# Refining an antibody against a bacterial galectin

A tryptophan, set on a strand just after a tyrosine and an arginine, was the landmark of this site on a bacterial galectin. An antibody Fv directed at it was altered one variant at a time, each built on and compared with the current lead, the best design so far. Nothing was measured in the laboratory: all structures and effects described here were computed.

Target sequence: MTTDINEPIKVKLIVGKGSIKIISLFWNNRVIPVESITYRWTTKKGIYPLFHFAVLSNGSVIEIHFNPVYLQWELDRIHMDG

Starting antibody: VH: QVQLVQSGAEVKKPGSSVKVSCKASGGTISNLGISWVRQAPGQGLEWMGWIKAKYGTTNYAQKFQGRVIITADESSNTAYMELNSLKSEDTAVYYCAKIPSVYDGGEQVFEASGLDIWGQGTMVTVSS VL: DIVLTQTPLSLPVSLGDQASISCRSSQSHEKYDYSGLFHWYLQKPGQSPKLLIYKASNRASGVPDRFSGSGSGTDFTLKISRVEAEDLGVYFCSQEYGIRGITFGAGTKLELK

Modelled complex:
């Protein structure tokens, strides 16, 4: 089951040496712990990239993306266990 | 370096199922992402779905949703694609192919950089 | 879903010719611009496909520099500066669009005149 969200969120992360580790998401006044990044890809917005991540959290896959121009994270959709 | 070796050709009757295997060597299946792509005779390539075995997550193309099951078995180091309710239109060569990954901060991350390693293909013929 | 339209479907050449293969993507109808997730594969006769170009312009390991990929938006091109016998086969363009999957063009057969 896939649910479109399309909402801004906050993300706790560690960045260094060309790497990124996503720790948790903050959405709807809840902290959502992230177990791992399972997949990543880059799309474009004009000349700027958008960085996309699929993350695993408690049996669900969550799609998020980062806009580096506005320093803004969005939660795109949630894929629930079947 | 990773290699993917697939099971042999199969001849099936309409309405039956086929389960194609894809054995990994030079790598552990639980650390791989495996995509399945088919090619009907004289036709182009068609993505069926994939598994990211470490996470147990699967995605299927809408066309195959409900008919395809992709799995991985750690003990045999093998991924499988099972296609049910076969029709003559399912006659094709079935390929497994590896999703690229990098290590980022000690964690493996799959990325959208194409399919870098392919199995040799398995011909499945569906005929009455 | 994204549809890729390759042209030409058949490209007869002489060895040493320049060759150019085009691929047009319908991705402009998508929410995100997936133009950077565009790839090319070569399938030689009797063989599995092999990754040739990834992310529009990057050569895969072991691919000669006579192959170059370019393009943006919806229009992508693969060029071969001097065709060699080992380059004959079918070329497929491909585009990924996140975890929703992969699509392929119909293929371009590069063959001798």
């Amino acid at each position: 089951m896939t649910t479109d969200i399309n909402e801004p969120i906050k993300v706790k992360l560690i960045v260094g040496k060309g790497s990124i580790k996503i720790i948790s998401l903050f959405w709807n006044n809840r902290v959502i712990p992230v177990e791992s990044i399972t997949y990543r890809w880059t799309t474009k917005k004009g000349i700027y990239p958008l960085f996309h991540f699929a993350v695993l959290s408690n049996g669900s896959v969550i799609e998020i993306h980062f806009n580096p121009v506005y320093l803004q994270w969005e939660l795109d959709r949630i894929h629930m266990d079947g | 370096q990773v290699q993917l070796v697939q099971s042999g050709a199969e001849v099936k009757k309409p309405g039956s199922s086929v389960k194609v295997s894809c054995k990994a060597s030079g790598g552990t299946i639980s650390n791989l992402g495996i995509s399945w792509v088919r090619q009907a005779p004289g036709q182009g390539l068609e993505w069926m779905g994939w598994i990211k075995a470490k996470y147990g997550t699967t995605n299927y193309a809408q066309k195959f949703q409900g008919r395809v099951i992709i799995t991985a078995d750690e003990s045999s180091n093998t991924a499988y694609m099972e296609l049910n309710s076969l029709k003559s239109e399912d006659t094709a060569v079935y390929y497994c192919a590896k999703i690229p990954s990098v290590y980022d901060g000690g964690e493996q991350v799959f990325e959208a950089s194409g399919l870098d390693i392919w199995g040799q293909g398995t011909m499945v013929t569906v005929s009455s | 879903d994204i549809v890729l339209t390759q042209t030409p479907l058949s490209l007869p050449v002489s060895l040493g010719d320049q060759a150019s293969i085009s691929c047009r993507s319908s991705q402009s109808h998508e929410k995100y611009d997936y133009s950077g997730l565009f790839h090319w594969y070569l399938q030689k006769p009797g063989q599995s496909p092999k990754l040739l170009i990834y992310k529009a312009s990057n050569r895969a390991s072991g691919v000669p520099d006579r192959f170059s990929g370019s393009g943006s938006g919806t229009d992508f091109t693969l060029k071969i500066s001097r065709v060699e016998a080992e380059d004959l086969g079918v070329y497929f363009c491909s585009q990924e669009y996140g975890i929703r999957g992969i699509t392929f063009g119909a293929g371009t057969k590069l063959e001798l005149k």

HC and LC mark the antibody's heavy and light chains, each numbered sequentially; residues without either label belong to the target.

## 1. HC Tyr55 to Gly

Replacing HC Tyr55 with Gly was predicted to destabilize the complex. The tyrosine, in CDR-H2, had rested against Ser36 and Thr38, whereas glycine made no lasting contact. The salt bridge from HC Asp104 to Arg40 also disappeared, and new contacts elsewhere did not compensate.

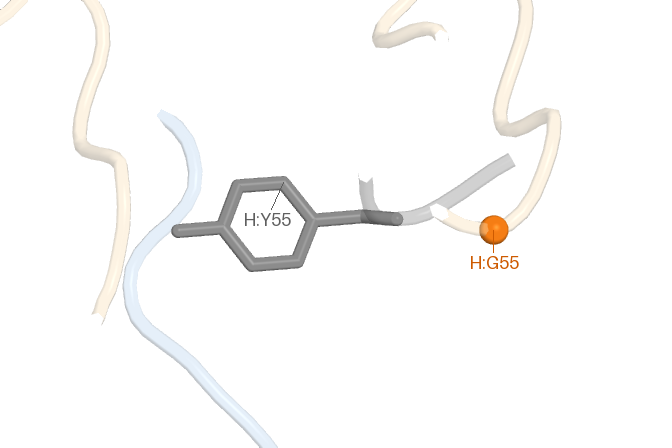
HC Tyr55 to Gly, with the old binder overlaid on the new pose and no target residue near enough to draw; close-ups show old side chains in gray, new ones in orange and target residues in blue. Here and below, any dashes link polar atoms that lie close in one sampled model; some don't hold up in repeat predictions, and the text doesn't count them.

## 2. LC Ser35 to Val and LC Glu96 to Phe

Changing LC Ser35 to Val and LC Glu96 to Phe brought a large predicted loss, and the antibody could not be placed reliably. The serine in CDR-L1 had only grazed Lys44, but the glutamate in CDR-L3 had hydrogen-bonded to Tyr39. Phenylalanine cannot replace that bond, a plausible cause, although neither substitution was tested alone.

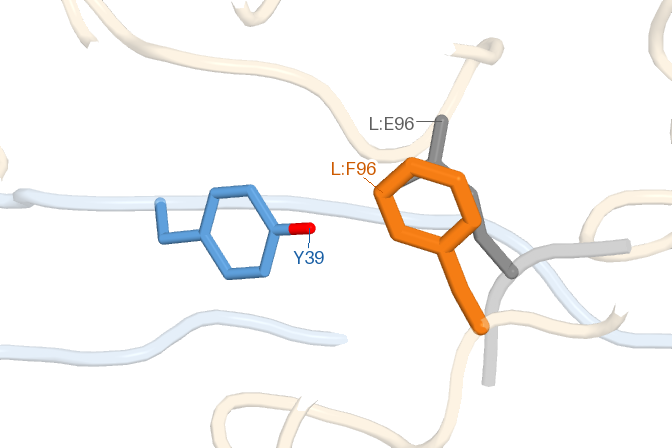
LC Glu96 to Phe, shown with Tyr39.

## 3. LC Leu37 to Tyr and LC Gly98 to Leu

With LC Leu37 changed to Tyr and LC Gly98 to Leu, predicted binding was much weaker, and no dependable pose emerged. The original leucine had packed against Trp41, while the glycine lay at the edge of Tyr39 and Trp41. Enlarging both may have crowded the tryptophan, though either could have been responsible.

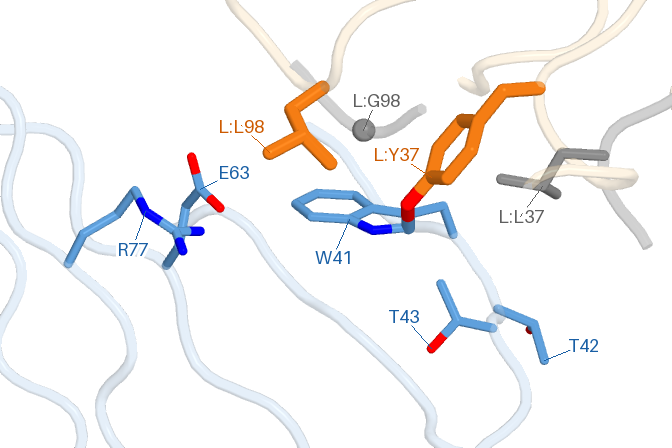
LC Leu37 to Tyr and LC Gly98 to Leu, with Trp41, Thr42, Thr43, Glu63 and Arg77.

## 4. LC His29 to Asp

The substitution of LC His29 to Asp left predicted binding essentially unchanged. Neither side chain at this CDR-L1 position engaged the target consistently, so the new charge apparently had little to act on. The starting design remained the current lead.

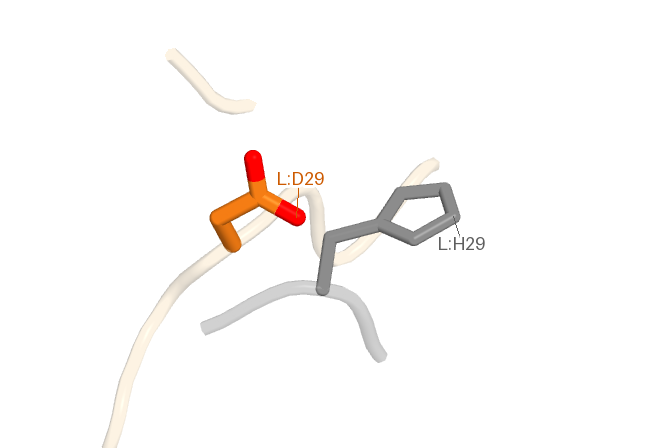
LC His29 to Asp, with no target residue near enough to draw.

## 5. HC Gly105 to Val and LC Ile99 to Lys

Together, HC Gly105 to Val and LC Ile99 to Lys were predicted to destabilize the complex severely, leaving its arrangement uncertain. The glycine in CDR-H3 had merely brushed Ser19, but the isoleucine in CDR-L3 had nestled among Tyr39, Trp41, Glu63 and His79. Burying a charge among those rings could be costly even with Glu63 nearby. Valine might also have strained its loop, and the effects could not be separated.

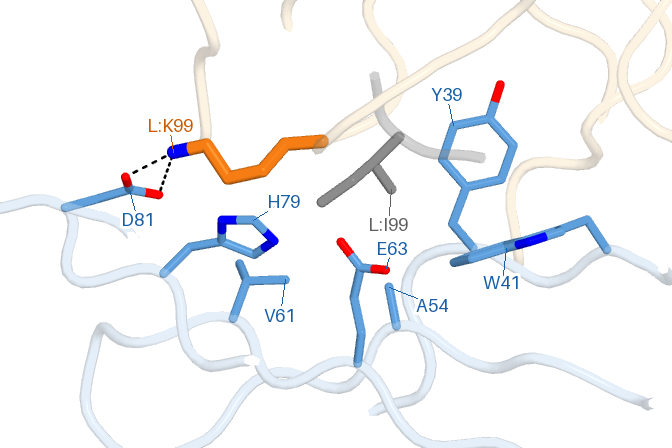
LC Ile99 to Lys, with Tyr39, Trp41, Ala54, Val61, Glu63, His79 and Asp81.

## 6. LC Asn58 to Glu

Changing LC Asn58 to Glu made no appreciable predicted difference. This CDR-L2 position had no persistent target contact before or after, and the variant was not adopted.

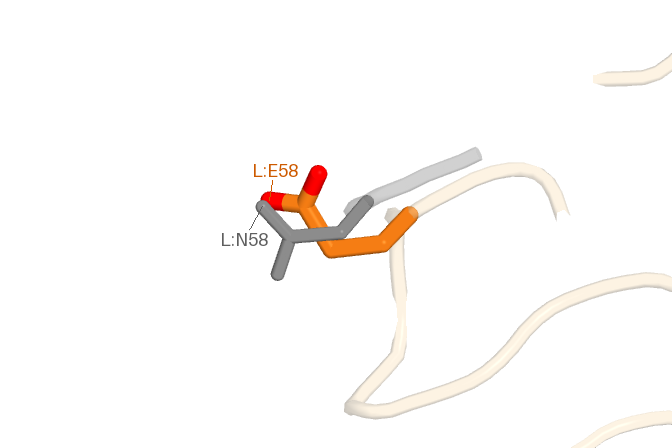
LC Asn58 to Glu, with no target residue within drawing range.

## 7. HC Ser113 to Leu and LC Asn58 to Glu

Pairing HC Ser113 to Leu with LC Asn58 to Glu gave a predicted gain, and both entered the current lead. Neither position held a steady contact with the target, before or after. Elsewhere in CDR-H3, however, HC Asp104 gained a hydrogen bond to the Ser19 backbone, HC Glu111 packed against Arg40, and HC Ala112 met Tyr39. Since the LC substitution had been neutral alone, the leucine was the likelier contributor, perhaps by settling the loop.

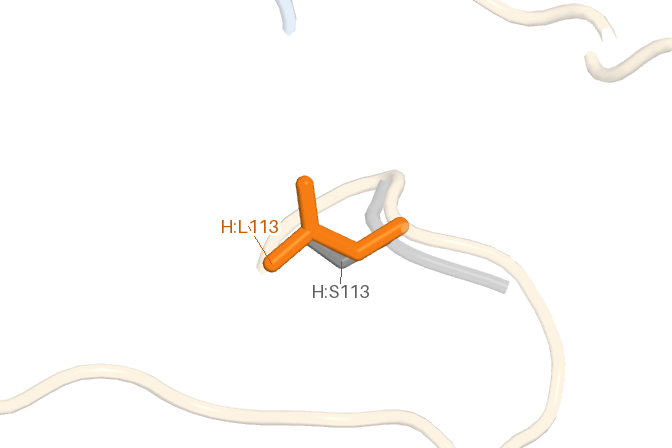
HC Ser113 to Leu, with no target residue close enough to show.

## 8. HC Thr57 to Leu

The substitution of HC Thr57 to Leu was predicted to stabilize the complex and was carried forward. Threonine had only skimmed Thr38, Leu56 and Val61, while leucine packed against Thr38 and Val61. The longer nonpolar side chain probably closed a gap between CDR-H2 and this fairly hydrophobic patch, outweighing a lost contact between HC Trp50 and Tyr39.

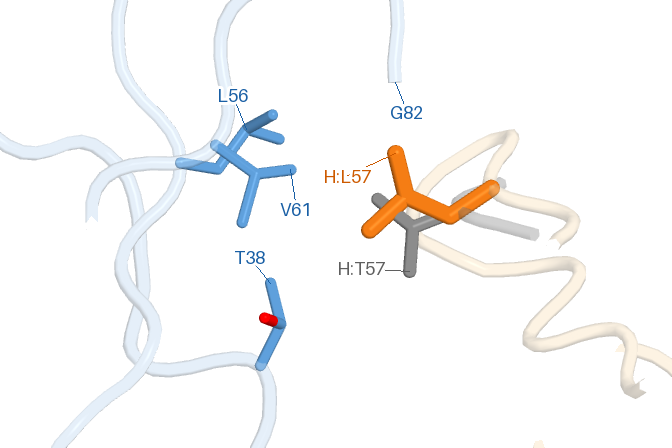
HC Thr57 to Leu, with Thr38, Leu56, Val61 and Gly82.

## 9. HC Asp104 to Met and HC Ala112 to Phe

A large predicted loss followed when HC Asp104 became Met and HC Ala112 became Phe. Methionine still lay against Ser19, Ile20 and Arg40, but without the aspartate's hydrogen bond to the Ile20 backbone or its salt bridge to Arg40. Phenylalanine reached Trp41, yet the backbone hydrogen bond from its position to Arg40 was gone. Both had traded polar bonds for packing, and this variant could not show which mattered more.

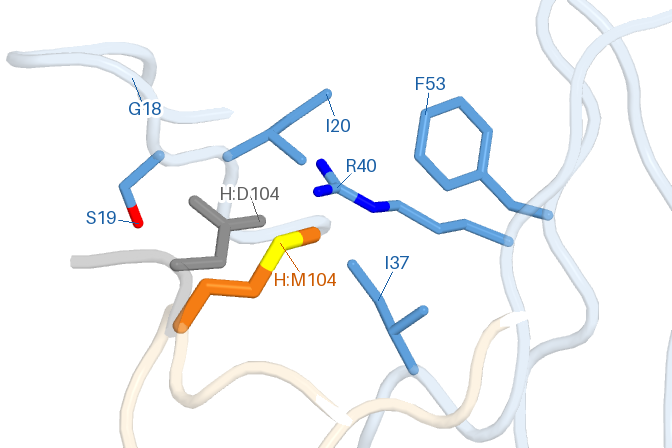
HC Asp104 to Met, with Gly18, Ser19, Ile20, Ile37, Arg40 and Phe53.

## 10. HC Tyr55 to Asp

Predicted binding was much weaker with HC Tyr55 changed to Asp. In the current lead, the tyrosine packed against Ser36 and Thr38 and also hydrogen-bonded to the Ile37 backbone. The short, charged aspartate kept none of this. As with glycine, the salt bridge from HC Asp104 to Arg40 was lost, suggesting that the tyrosine helped position the wider interface.

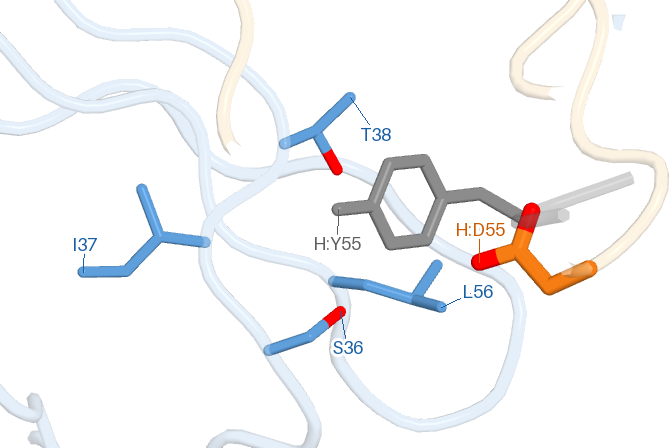
HC Tyr55 to Asp, with Ser36, Ile37, Thr38 and Leu56.

## 11. HC Ala112 to Phe

On its own, HC Ala112 to Phe was predicted to destabilize the complex greatly. The ring again touched Tyr39 and Trp41, and the backbone hydrogen bond to Arg40 again broke. So did the bonds from HC Tyr55 to Ile37 and LC Glu96 to Tyr39. The bulk probably pushed CDR-H3 away from the strand. Because this substitution sufficed for a large loss, the cost of HC Asp104 to Met remained unknown.

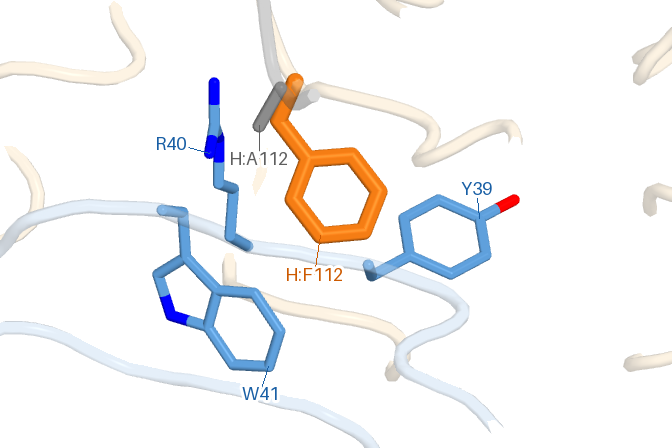
HC Ala112 to Phe, with Tyr39, Arg40 and Trp41.

## 12. HC Phe110 to Ala

Trimming HC Phe110 to Ala was predicted to be about neutral, and the current lead stood. Alanine preserved both the packing against Tyr39 and the backbone hydrogen bond to Arg40. This CDR-H3 position therefore seemed to work mostly through its main chain, with little need for the ring.

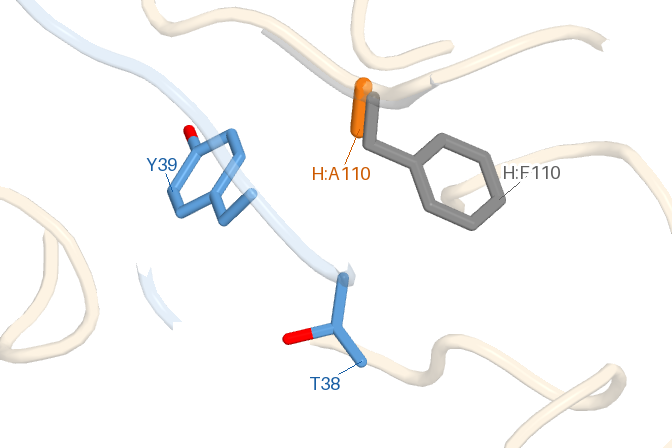
HC Phe110 to Ala, with Thr38 and Tyr39.

## 13. HC Tyr55 to Gln

Exchanging HC Tyr55 for Gln produced a large predicted loss. Glutamine just grazed Ser36, giving up the Thr38 packing and the Ile37 hydrogen bond, and HC Ala112 lost its hold on Tyr39 and Arg40. Alongside glycine and aspartate, this suggested that the position needed tyrosine's reach and broad ring, for which polarity was no substitute.

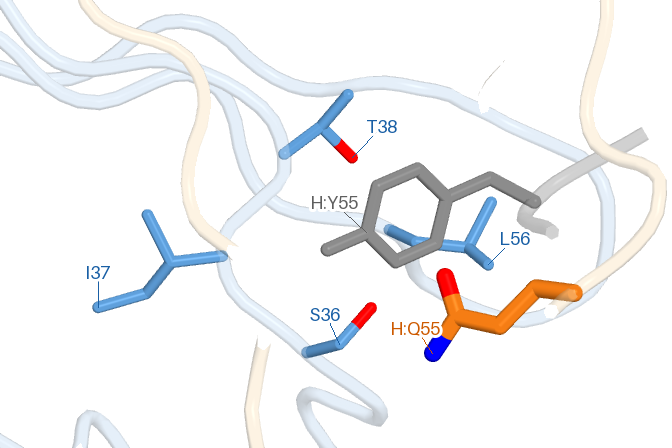
HC Tyr55 to Gln, with Ser36, Ile37, Thr38 and Leu56.

## 14. HC Ile99 to Ser and LC Ile99 to Phe

Combining HC Ile99 to Ser with LC Ile99 to Phe made predicted binding far weaker. In CDR-H3, serine gave up the isoleucine's contact with Tyr39. In CDR-L3, phenylalanine touched Val61 and His79 but no longer Tyr39, Trp41 or Glu63. Poorer packing around the target's aromatic residues was a likely cause, though it could not be assigned to either substitution.

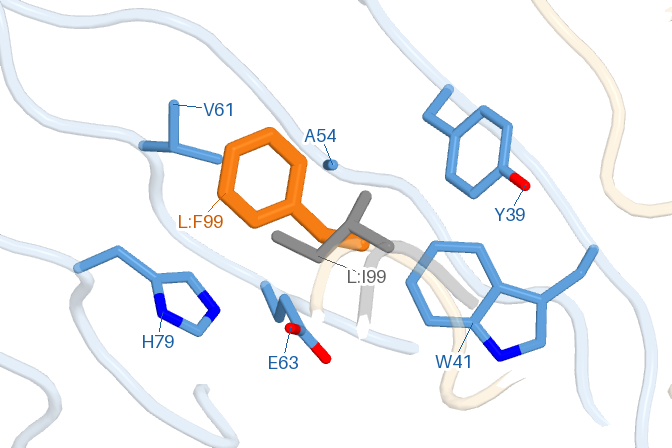
LC Ile99 to Phe, with Tyr39, Trp41, Ala54, Val61, Glu63 and His79.

## 15. LC Gly98 to Ser

Predicted binding was stronger with LC Gly98 changed to Ser, and this variant became the current lead. Where glycine had made only glancing contacts, serine packed against Trp41 and hydrogen-bonded to Glu63. A small hydroxyl side chain apparently suited a space where leucine, in variant 3, may have been too large. LC Ile99 also reached Val61, and LC Tyr32 shifted from Thr43 and His52 toward Lys45. The gain came despite LC Arg100 approaching the similarly charged Arg77.

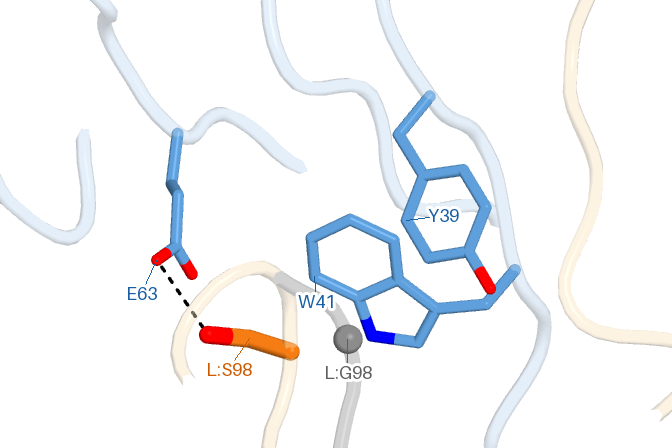
LC Gly98 to Ser, with Tyr39, Trp41 and Glu63.

## What this target wants from a binder

The best design was variant 15, carrying HC Thr57 to Leu, HC Ser113 to Leu, LC Asn58 to Glu and LC Gly98 to Ser. It had a confidently modelled interface and a large predicted gain over the start.

Final antibody: VH: QVQLVQSGAEVKKPGSSVKVSCKASGGTISNLGISWVRQAPGQGLEWMGWIKAKYGLTNYAQKFQGRVIITADESSNTAYMELNSLKSEDTAVYYCAKIPSVYDGGEQVFEALGLDIWGQGTMVTVSS VL: DIVLTQTPLSLPVSLGDQASISCRSSQSHEKYDYSGLFHWYLQKPGQSPKLLIYKASERASGVPDRFSGSGSGTDFTLKISRVEAEDLGVYFCSQEYSIRGITFGAGTKLELK

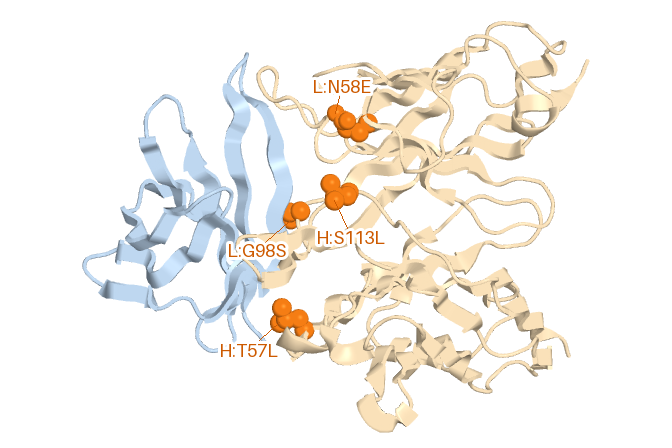
The final complex, with the target in pale blue, the antibody in pale orange and side chains that differ from the start as orange spheres.

The predictions favored an interface centered on Tyr39, Arg40 and Trp41. CDR-H3 bonded to the Arg40 backbone through HC positions 110 and 112; the first tolerated losing its ring, while the second preferred alanine to phenylalanine. Acidic HC Asp104 and HC Glu111 paired with the Arg40 side chain, though neither was tested alone. In CDR-H2, the models favored tyrosine at HC 55 over Ser36 and Thr38, and leucine at HC 57 against Thr38 and Val61. Leucine at HC 113 seemed to help indirectly.

On the light chain, the predictions favored a small hydrogen-bond donor at LC 98, facing Glu63. They also supported keeping aliphatic LC Leu37 and LC Ile99 against Trp41, and LC Glu96 bonded to Tyr39, although that evidence came from paired substitutions. The changes to avoid were those that removed the HC Tyr55 ring, added bulk at HC 112 or, less certainly, forced large or charged side chains in beside Tyr39 and Trp41.